# Tuning a minibinder against a bacterial thioredoxin domain-containing protein

The target is a bacterial thioredoxin domain-containing protein.

Target sequence: MVSLTTPVCDFGWKAPDFSLPGVDGMAWTPLDAMGPKGLLVMFICNHCPYVKAIRPRLVRDLAELKRDHGIHAIAIMSNDPAEYPEDSFENMKQVARDFDFPFPYVIDETQQVAKAYGAVCTPDFFGFNRSFELQYRGRFDASRKETAPEDARRDLFEAMKEVAATQRGPAEQIPSMGCSIKWKEA

Starting binder sequence: QNEDKRIEEIMERILDILLEMIKRLRRKGDEGSKAMAKILRKIYYIVLEEMRRRRRRRRRRKR

Predicted complex (target, then binder):
């Protein structure tokens, strides 16, 4: 297992388009997932301890962002499940159900979407304003493989709230850390 | 100036309406609804790109 950190936010970068199959049996594009004030595209998986450490709070915060701030989300699983069978599409369905995901969970089988986004790890967050312009590429919070203290700053939540209000993200952002994406062999 | 800002506000309202229509058609899911949603997505991007062009022109004049 290799831990990677995400690069600095390329403010204004336009979201690559895609159409990916979701656990709900429907295909999802970024526009299908877009909220009135913006969209969070996040690369996650089922097995990663960095994702597991934040998952209950991630669901809570994204539900609140959707309900109260007009920020919607979409989660993309891009790992090759050959090495990590827990990342199978069937297990994606179970995880989405068990945690009551308030966003679609889609599979990037060819990994072309992860490559187009320049995603490097799970979790890797891309916060867009309503014009599909990148405004956030930072961490969820101070969690690593262990969950941060309950009173830790809610970095992603506050940043996306700011994007909802102003269409711009904070100038200073702390990189996300996570497990490297599991690429298929060429 | 104020005219440009008013036009952009109108365009934002149009985008809100389009987004809601696309979501409703997607929920219906029949072939006619899917076809209409595809057309509305194209219109959405046309309006969005025009709004972006107007913002770029306004910034250039301000400088």
């Amino acid at each position: 297992m290799v831990s990677l950190t995400t690069p600095v936010c390329d403010f204004g970068w336009k979201a690559p388009d895609f159409s990916l199959p979701g656990v709900d049996g429907m295909a999802w594009t970024p526009l299908d997932a877009m909220g009135p004030k913006g969209l969070l595209v996040m690369f996650i998986c089922n097995h990663c301890p960095y994702v597991k450490a934040i998952r209950p709070r991630l669901v809570r915060d994204l539900a609140e962002l959707k309900r109260d701030h007009g920020i919607h989300a979409i989660a993309i699983m891009s790992n090759d499940p050959a090495e990590y069978p827990e990342d199978s599409f069937e297990n994606m369905k179970q995880v989405a159900r068990d945690f009551d995901f308030p966003f679609p969970y889609v599979i990037d089988e060819t990994q072309q979407v992860a490559k187009a986004y320049g995603a490097v790890c799970t979790p890797d967050f891309f916060g867009f304003n309503r014009s599909f312009e990148l405004q956030y590429r930072g961490r969820f919070d101070a969690s690593r493989k262990e969950t941060a203290p309950e009173d830790a700053r809610r970095d992603l939540f506050e940043a996306m709230k700011e994007v909802a209000a102003t269409q711009r993200g904070p100038a200073e952002q702390i990189p996300s850390m996570g497990c490297s994406i599991k690429w298929k062999e060429a | 100036q104020n005219e440009d800002k008013r036009i952009e506000e109108i365009m934002e309202r149009i985008l809100d309406i389009l987004l809601e229509m696309i979501k409703r058609l997607r929920r219906k899911g029949d072939e006619g609804s899917k076809a209409m949603a595809k057309i509305l997505r194209k219109i959405y991007y046309i309006v969005l790109e025009e709004m972006r062009r107007r913002r770029r022109r306004r910034r250039r004049r301000k400088r």

All structures and binding effects here are computed, and only experiments could confirm them.

## 1. p.Ile22Val and p.Arg52Trp

In the binder's first helix, Ile22 grazes target Leu31 and Asp32. In its second, Arg52 hydrogen-bonds to the backbone of target Ser131 and lies against Lys14, another positive charge. If built, would this double mutant be expected to bind better than the starting design?

Result: Most likely, yes; predicted binding improves, and it becomes the working design. Trp52 keeps both contacts without the charge repulsion, while Val22 only brushes Asp32. Binder Leu19 now reaches target Leu31, and binder Arg55 forms a salt bridge with target Glu133. Relief of repulsion is a plausible cause, but the two mutations' effects cannot be separated.

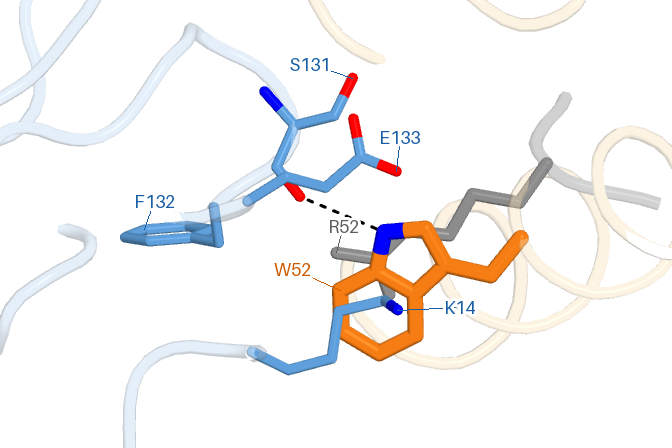
The p.Arg52Trp site, with the old side chain gray, the new one orange, and target Lys14, Ser131, Phe132 and Glu133 blue. Here and below, any dashes link polar atoms that lie close in one sampled model; the discussion ignores those that don't recur across predictions.

## 2. p.Leu19Phe and p.Trp52Tyr

Binder Leu19, in the first helix, rests on target Leu31 and Met34, while Trp52 meets target Lys14 and the Ser131 backbone. Say we make both mutations: gain, loss or no real change in binding?

Result: A predicted loss. Phe19 touches target Met34, Gly35 and Arg130 but leaves Leu31. Tyr52 lies against target Lys14 and Glu133 without the backbone hydrogen bond, and binder Arg55 loses its links to target Ser131 and Glu133. Either mutation could be responsible, and neither is kept.

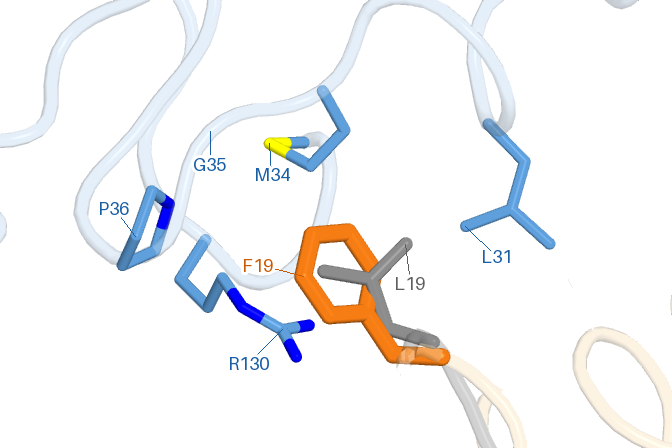
The p.Leu19Phe site with target Leu31, Met34, Gly35, Pro36 and Arg130.

## 3. p.Leu48His

Leu48, in the binder's second helix, nestles against target Ser131 and Phe132. Judge the histidine mutant: does binding drop?

Result: Yes, predicted binding drops sharply. His48 keeps both neighbours, adds target Lys14 and hydrogen-bonds to the Ser131 backbone, while binder Trp52 loses its own bond to that backbone. The polar ring may compete with Trp52 and suit this greasy spot less well, so Leu48 stays.

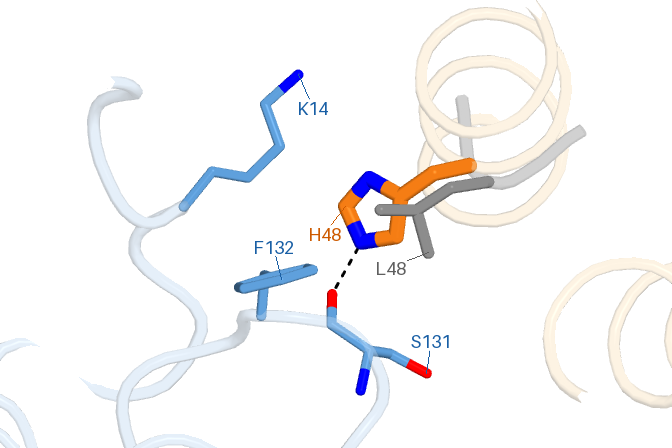
The p.Leu48His site with target Lys14, Ser131 and Phe132.

## 4. p.Trp52Phe

Binder Trp52 leans on target Lys14 and hydrogen-bonds to the Ser131 backbone. Does changing it to phenylalanine sacrifice binding strength?

Result: Yes, a great deal of predicted strength is lost. Phe52 touches target Lys14 and Glu133, but the backbone bond disappears, as does the bond from binder Arg55 to Ser131. Phenylalanine's side chain has no hydrogen-bond donor, suggesting that an aromatic ring alone is not enough.

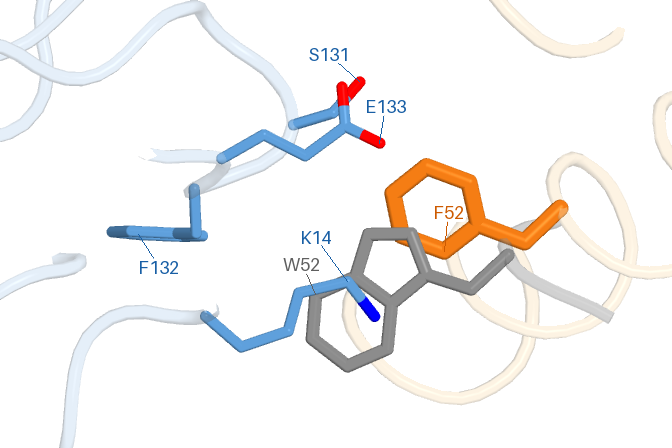
The p.Trp52Phe site with target Lys14, Ser131, Phe132 and Glu133.

## 5. p.Tyr45Phe

Tyr45, in the binder's second helix, sits against target Phe132. Would removing its hydroxyl make the binder better?

Result: Probably not; predicted binding looks about the same. Phe45 still meets Phe132 and also touches target Leu31. The hydroxyl seems dispensable, but with no clear gain the working design keeps tyrosine.

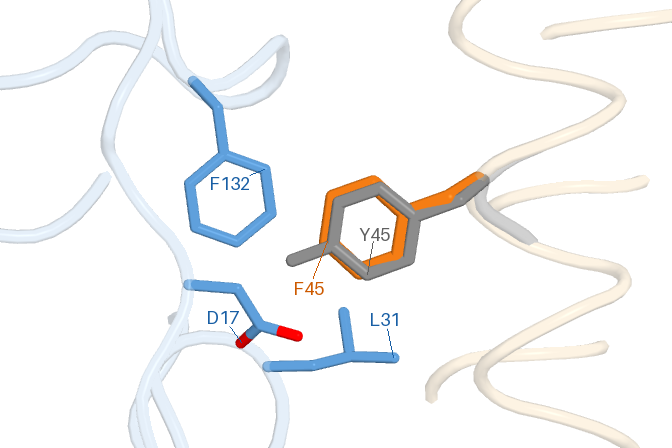
The p.Tyr45Phe site with target Asp17, Leu31 and Phe132.

## 6. p.Trp52Glu

This mutation puts a negative charge where binder Trp52 contacts target Lys14 and Ser131. Should we worry about binding?

Result: Yes, binding is predicted to worsen. Glu52 forms a salt bridge with Lys14 but also sits near the target's negative Glu133. The bond to the Ser131 backbone goes, binder Arg55 loses its bridge to Glu133, and binder Leu48 leaves target Phe132. One new charge pair apparently cannot repay these costs.

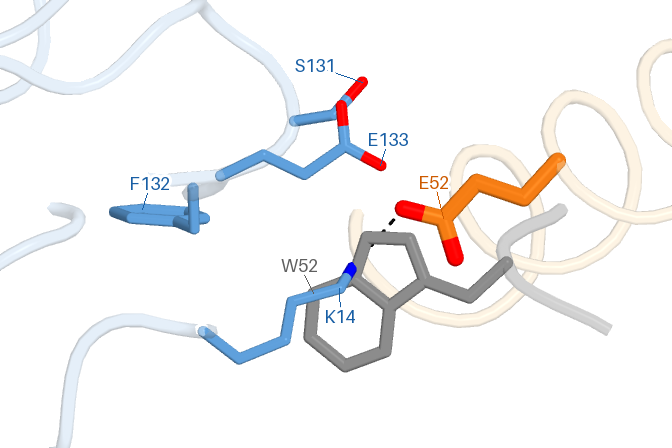
The p.Trp52Glu site with target Lys14, Ser131, Phe132 and Glu133.

## 7. p.Arg41Phe

Arg41, in the binder's second helix, lies along target Leu31 and forms a salt bridge with Asp32. If built, would the phenylalanine mutant outdo the working design?

Result: Probably not; it is predicted to fall far short. The mutant cannot be placed reliably on the target, so its contacts are unknown. Phenylalanine cannot pair with the charge of Asp32, which may explain the loss.

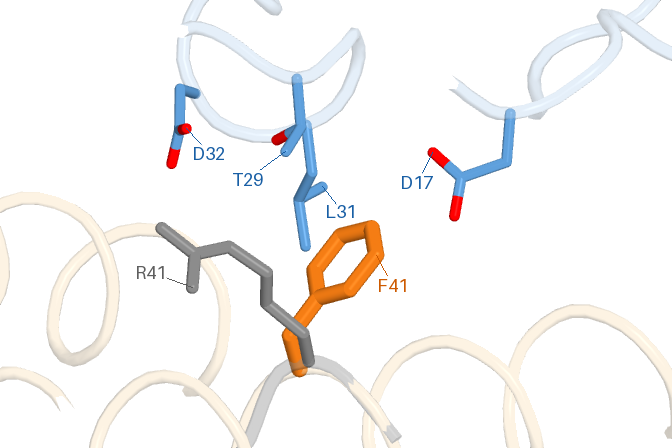
The p.Arg41Phe mutant overlaid on the working design's pose, with target Asp17, Thr29, Leu31 and Asp32.

## 8. p.Trp52Tyr

Tyrosine now replaces binder Trp52, beside target Lys14 and Ser131, with no accompanying mutation. Should we expect a gain, a loss or no real change?

Result: A loss in computed binding. Tyr52 keeps the Lys14 contact and the Ser131 backbone bond and adds target Glu133, but binder Arg55 loses its hydrogen bond to Ser131. The backbone bond alone thus seems insufficient, and tryptophan's size and shape may matter too.

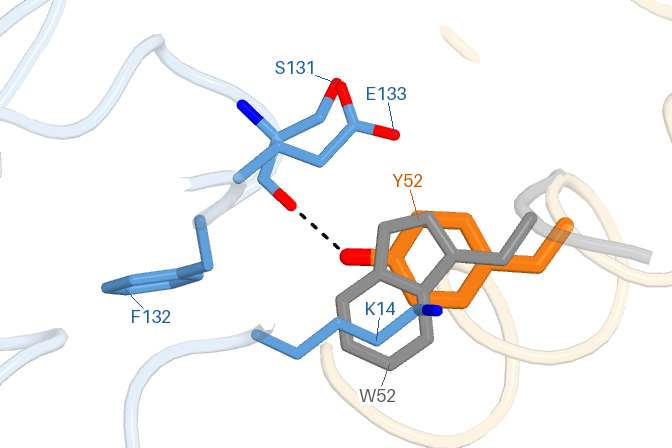
The p.Trp52Tyr site with target Lys14, Ser131, Phe132 and Glu133.

## 9. p.Tyr44Glu

Tyr44, in the binder's second helix, presses against target Leu31. Consider glutamate in its place: does binding fall?

Result: Yes, modelled binding falls steeply. No dependable arrangement of the complex emerges, so there are no new contacts to read. A reasonable inference is that hydrophobic Leu31 is poorly served by a charged group in place of a broad ring.

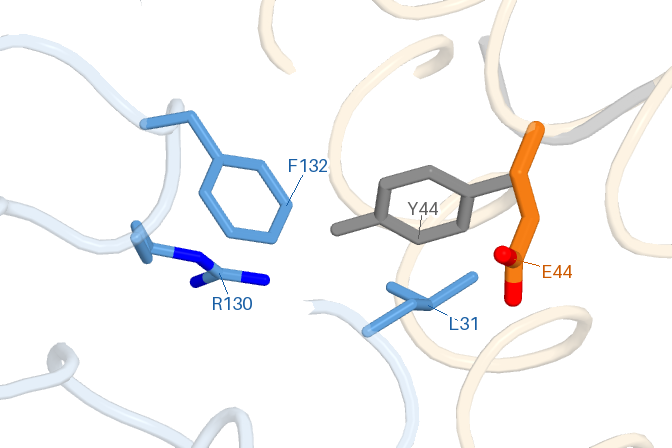
The p.Tyr44Glu mutant overlaid on the working design's pose, with target Leu31, Arg130 and Phe132.

## 10. p.Trp52Phe and p.Arg55Pro

Binder Trp52 contacts target Lys14 and Ser131. One helical turn later, Arg55 hydrogen-bonds to Ser131 and pairs with target Glu133. Does replacing both cost binding strength?

Result: Yes, the predicted cost is large. Phe52 touches only Glu133, and Pro55 makes no lasting contact with the target. Proline may also distort the helix, but p.Trp52Phe already fares very poorly alone, so proline's share is unclear.

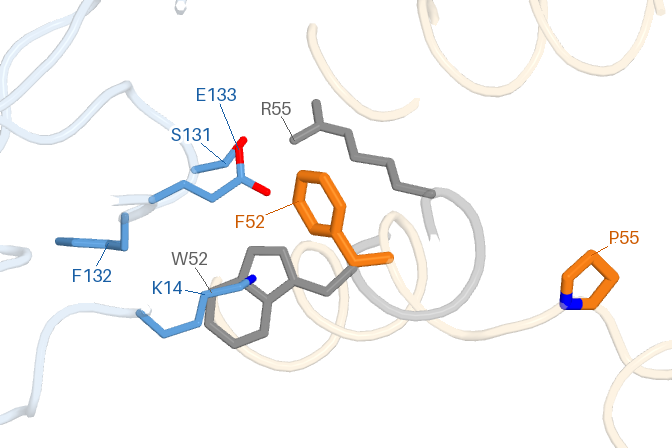
The p.Trp52Phe and p.Arg55Pro sites with target Lys14, Ser131, Phe132 and Glu133.

## 11. p.Arg26Gln

Arg26, in the binder's first helix, lies across target Met26, Trp28 and Asp32, hydrogen-bonds to the Ala27 backbone and forms a salt bridge with Asp32. Would glutamine improve the binder?

Result: Probably not; predicted binding looks worse. Gln26 retains the backbone bond and still touches Met26 and Asp32, but gives up both Trp28 and the salt bridge. Either loss could account for the decline.

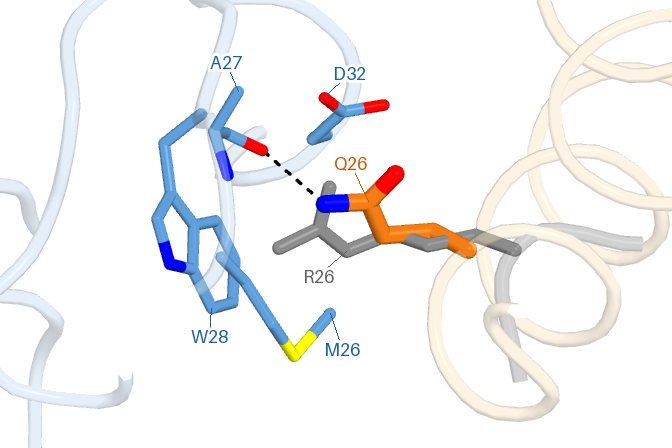
The p.Arg26Gln site with target Met26, Ala27, Trp28 and Asp32.

## 12. p.Arg26Leu and p.Tyr45Trp

Binder Arg26 engages target Met26, Ala27, Trp28 and Asp32, while binder Tyr45 meets target Phe132. Is there reason to fear for binding if both change?

Result: No, the pair seems to leave predicted binding alone. Leu26 touches only Asp32, but Trp45 keeps Phe132 and adds target Asp17. Binder Arg41 and Tyr44 also pick up target Thr29 and Phe132, respectively. Gains along the second helix may offset losses on the first, though neither mutation is tested alone. The working design is unchanged.

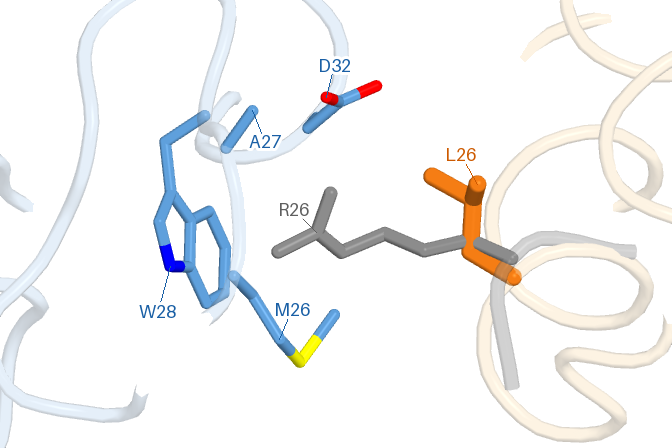
The p.Arg26Leu site with target Met26, Ala27, Trp28 and Asp32.

## 13. p.Arg26His

Histidine replaces binder Arg26, which spans target Met26, Ala27 and Trp28 and pairs with Asp32. Would this mutant, once made, beat the working design?

Result: Most likely, yes; predicted binding improves, and the mutation joins the working design. His26 preserves all of arginine's contacts except the salt bridge. Binder Val22 settles onto target Leu31, binder Lys23 bonds to the Asp32 backbone, and binder Arg41 reaches target Thr29. Unlike glutamine and leucine, histidine holds on to Trp28, suggesting that a flat, hydrogen-bonding ring can more than replace the charge pair.

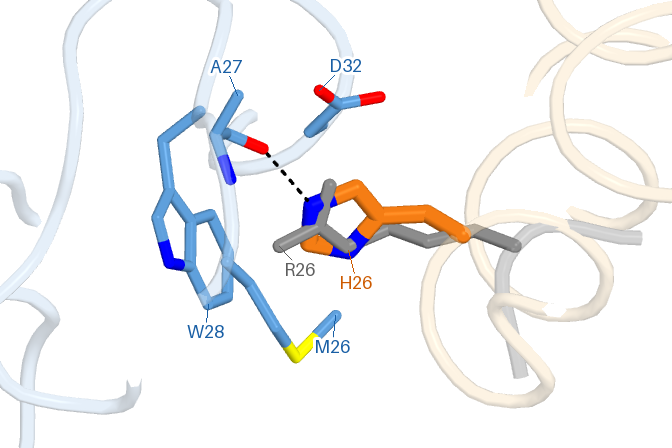
The p.Arg26His site with target Met26, Ala27, Trp28 and Asp32.

## 14. p.Arg63Gln

Arg63 ends the binder's tail and has no persistent contact with the target. Suppose it becomes glutamine: gain, loss or no real change?

Result: No real change is predicted. Gln63 finds no stable partner either, probably because it lies outside the interface. The mutation is not carried forward.

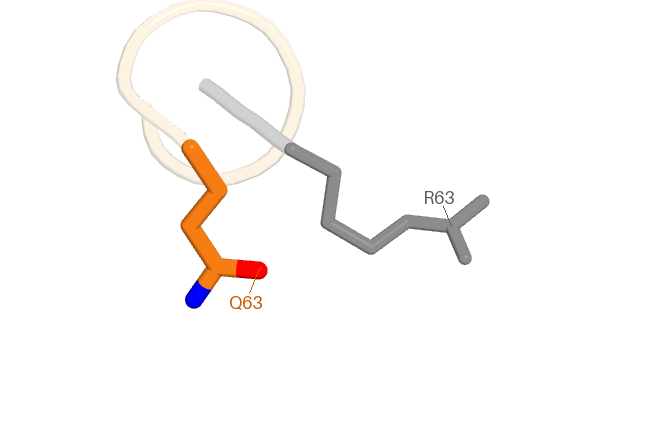
The p.Arg63Gln site, with no target residue near enough to be drawn.

## 15. p.Leu19Asp

Binder Leu19 sits against target Leu31 and Met34. Weigh up the aspartate mutant: does binding weaken?

Result: Yes, it is predicted to weaken greatly, and Leu19 stays. The mutant's position on the target is too uncertain to assign contacts. Burying a charge against hydrophobic side chains is costly, which is the likely reason.

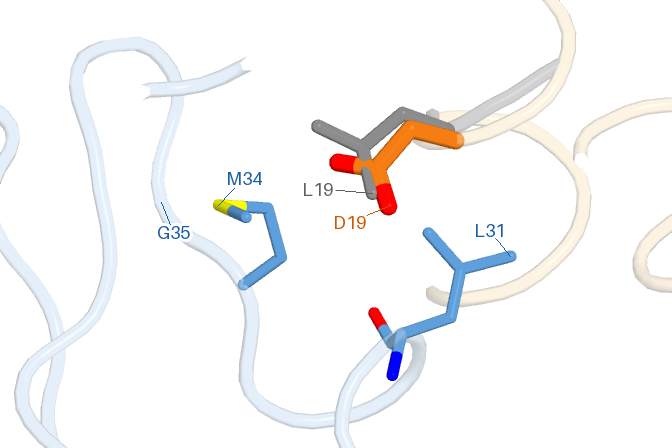
The p.Leu19Asp mutant overlaid on the working design's pose, with target Leu31, Met34 and Gly35.

## What this target wants from a binder

The best design carries p.Ile22Val, p.Arg26His and p.Arg52Trp. It is predicted to bind far better than the start, and its interface is modelled with confidence.

Final binder sequence: QNEDKRIEEIMERILDILLEMVKRLHRKGDEGSKAMAKILRKIYYIVLEEMWRRRRRRRRRKR

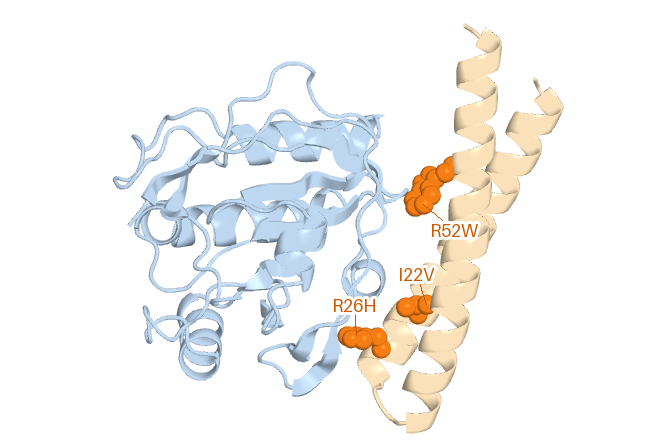
The whole final complex, with the target pale blue, the binder pale orange and the side chains that differ from the start as orange spheres.

The predictions favor hydrophobic cover for target Leu31, Met34 and Phe132, supplied by binder Leu19, Val22, Tyr44, Tyr45 and Leu48. Position 45 accepts phenylalanine as readily as tyrosine.

At either side, they favor rings that both pack and hydrogen-bond to the target's backbone: histidine at binder position 26, by target Ala27 and Trp28, and tryptophan at 52, by target Lys14 and Ser131. Binder Arg41 appears important opposite target Asp32. Binder Asp16 and Arg55 pair with target Arg130 and Glu133, and binder Lys23 bonds to target His72 and the Asp32 and Met34 backbones, though no mutant isolates these positions.

The predictions argue against acidic residues at binder positions 19 and 44, glutamine at 26, phenylalanine at 41, histidine at 48, and phenylalanine, tyrosine or glutamate in place of Trp52.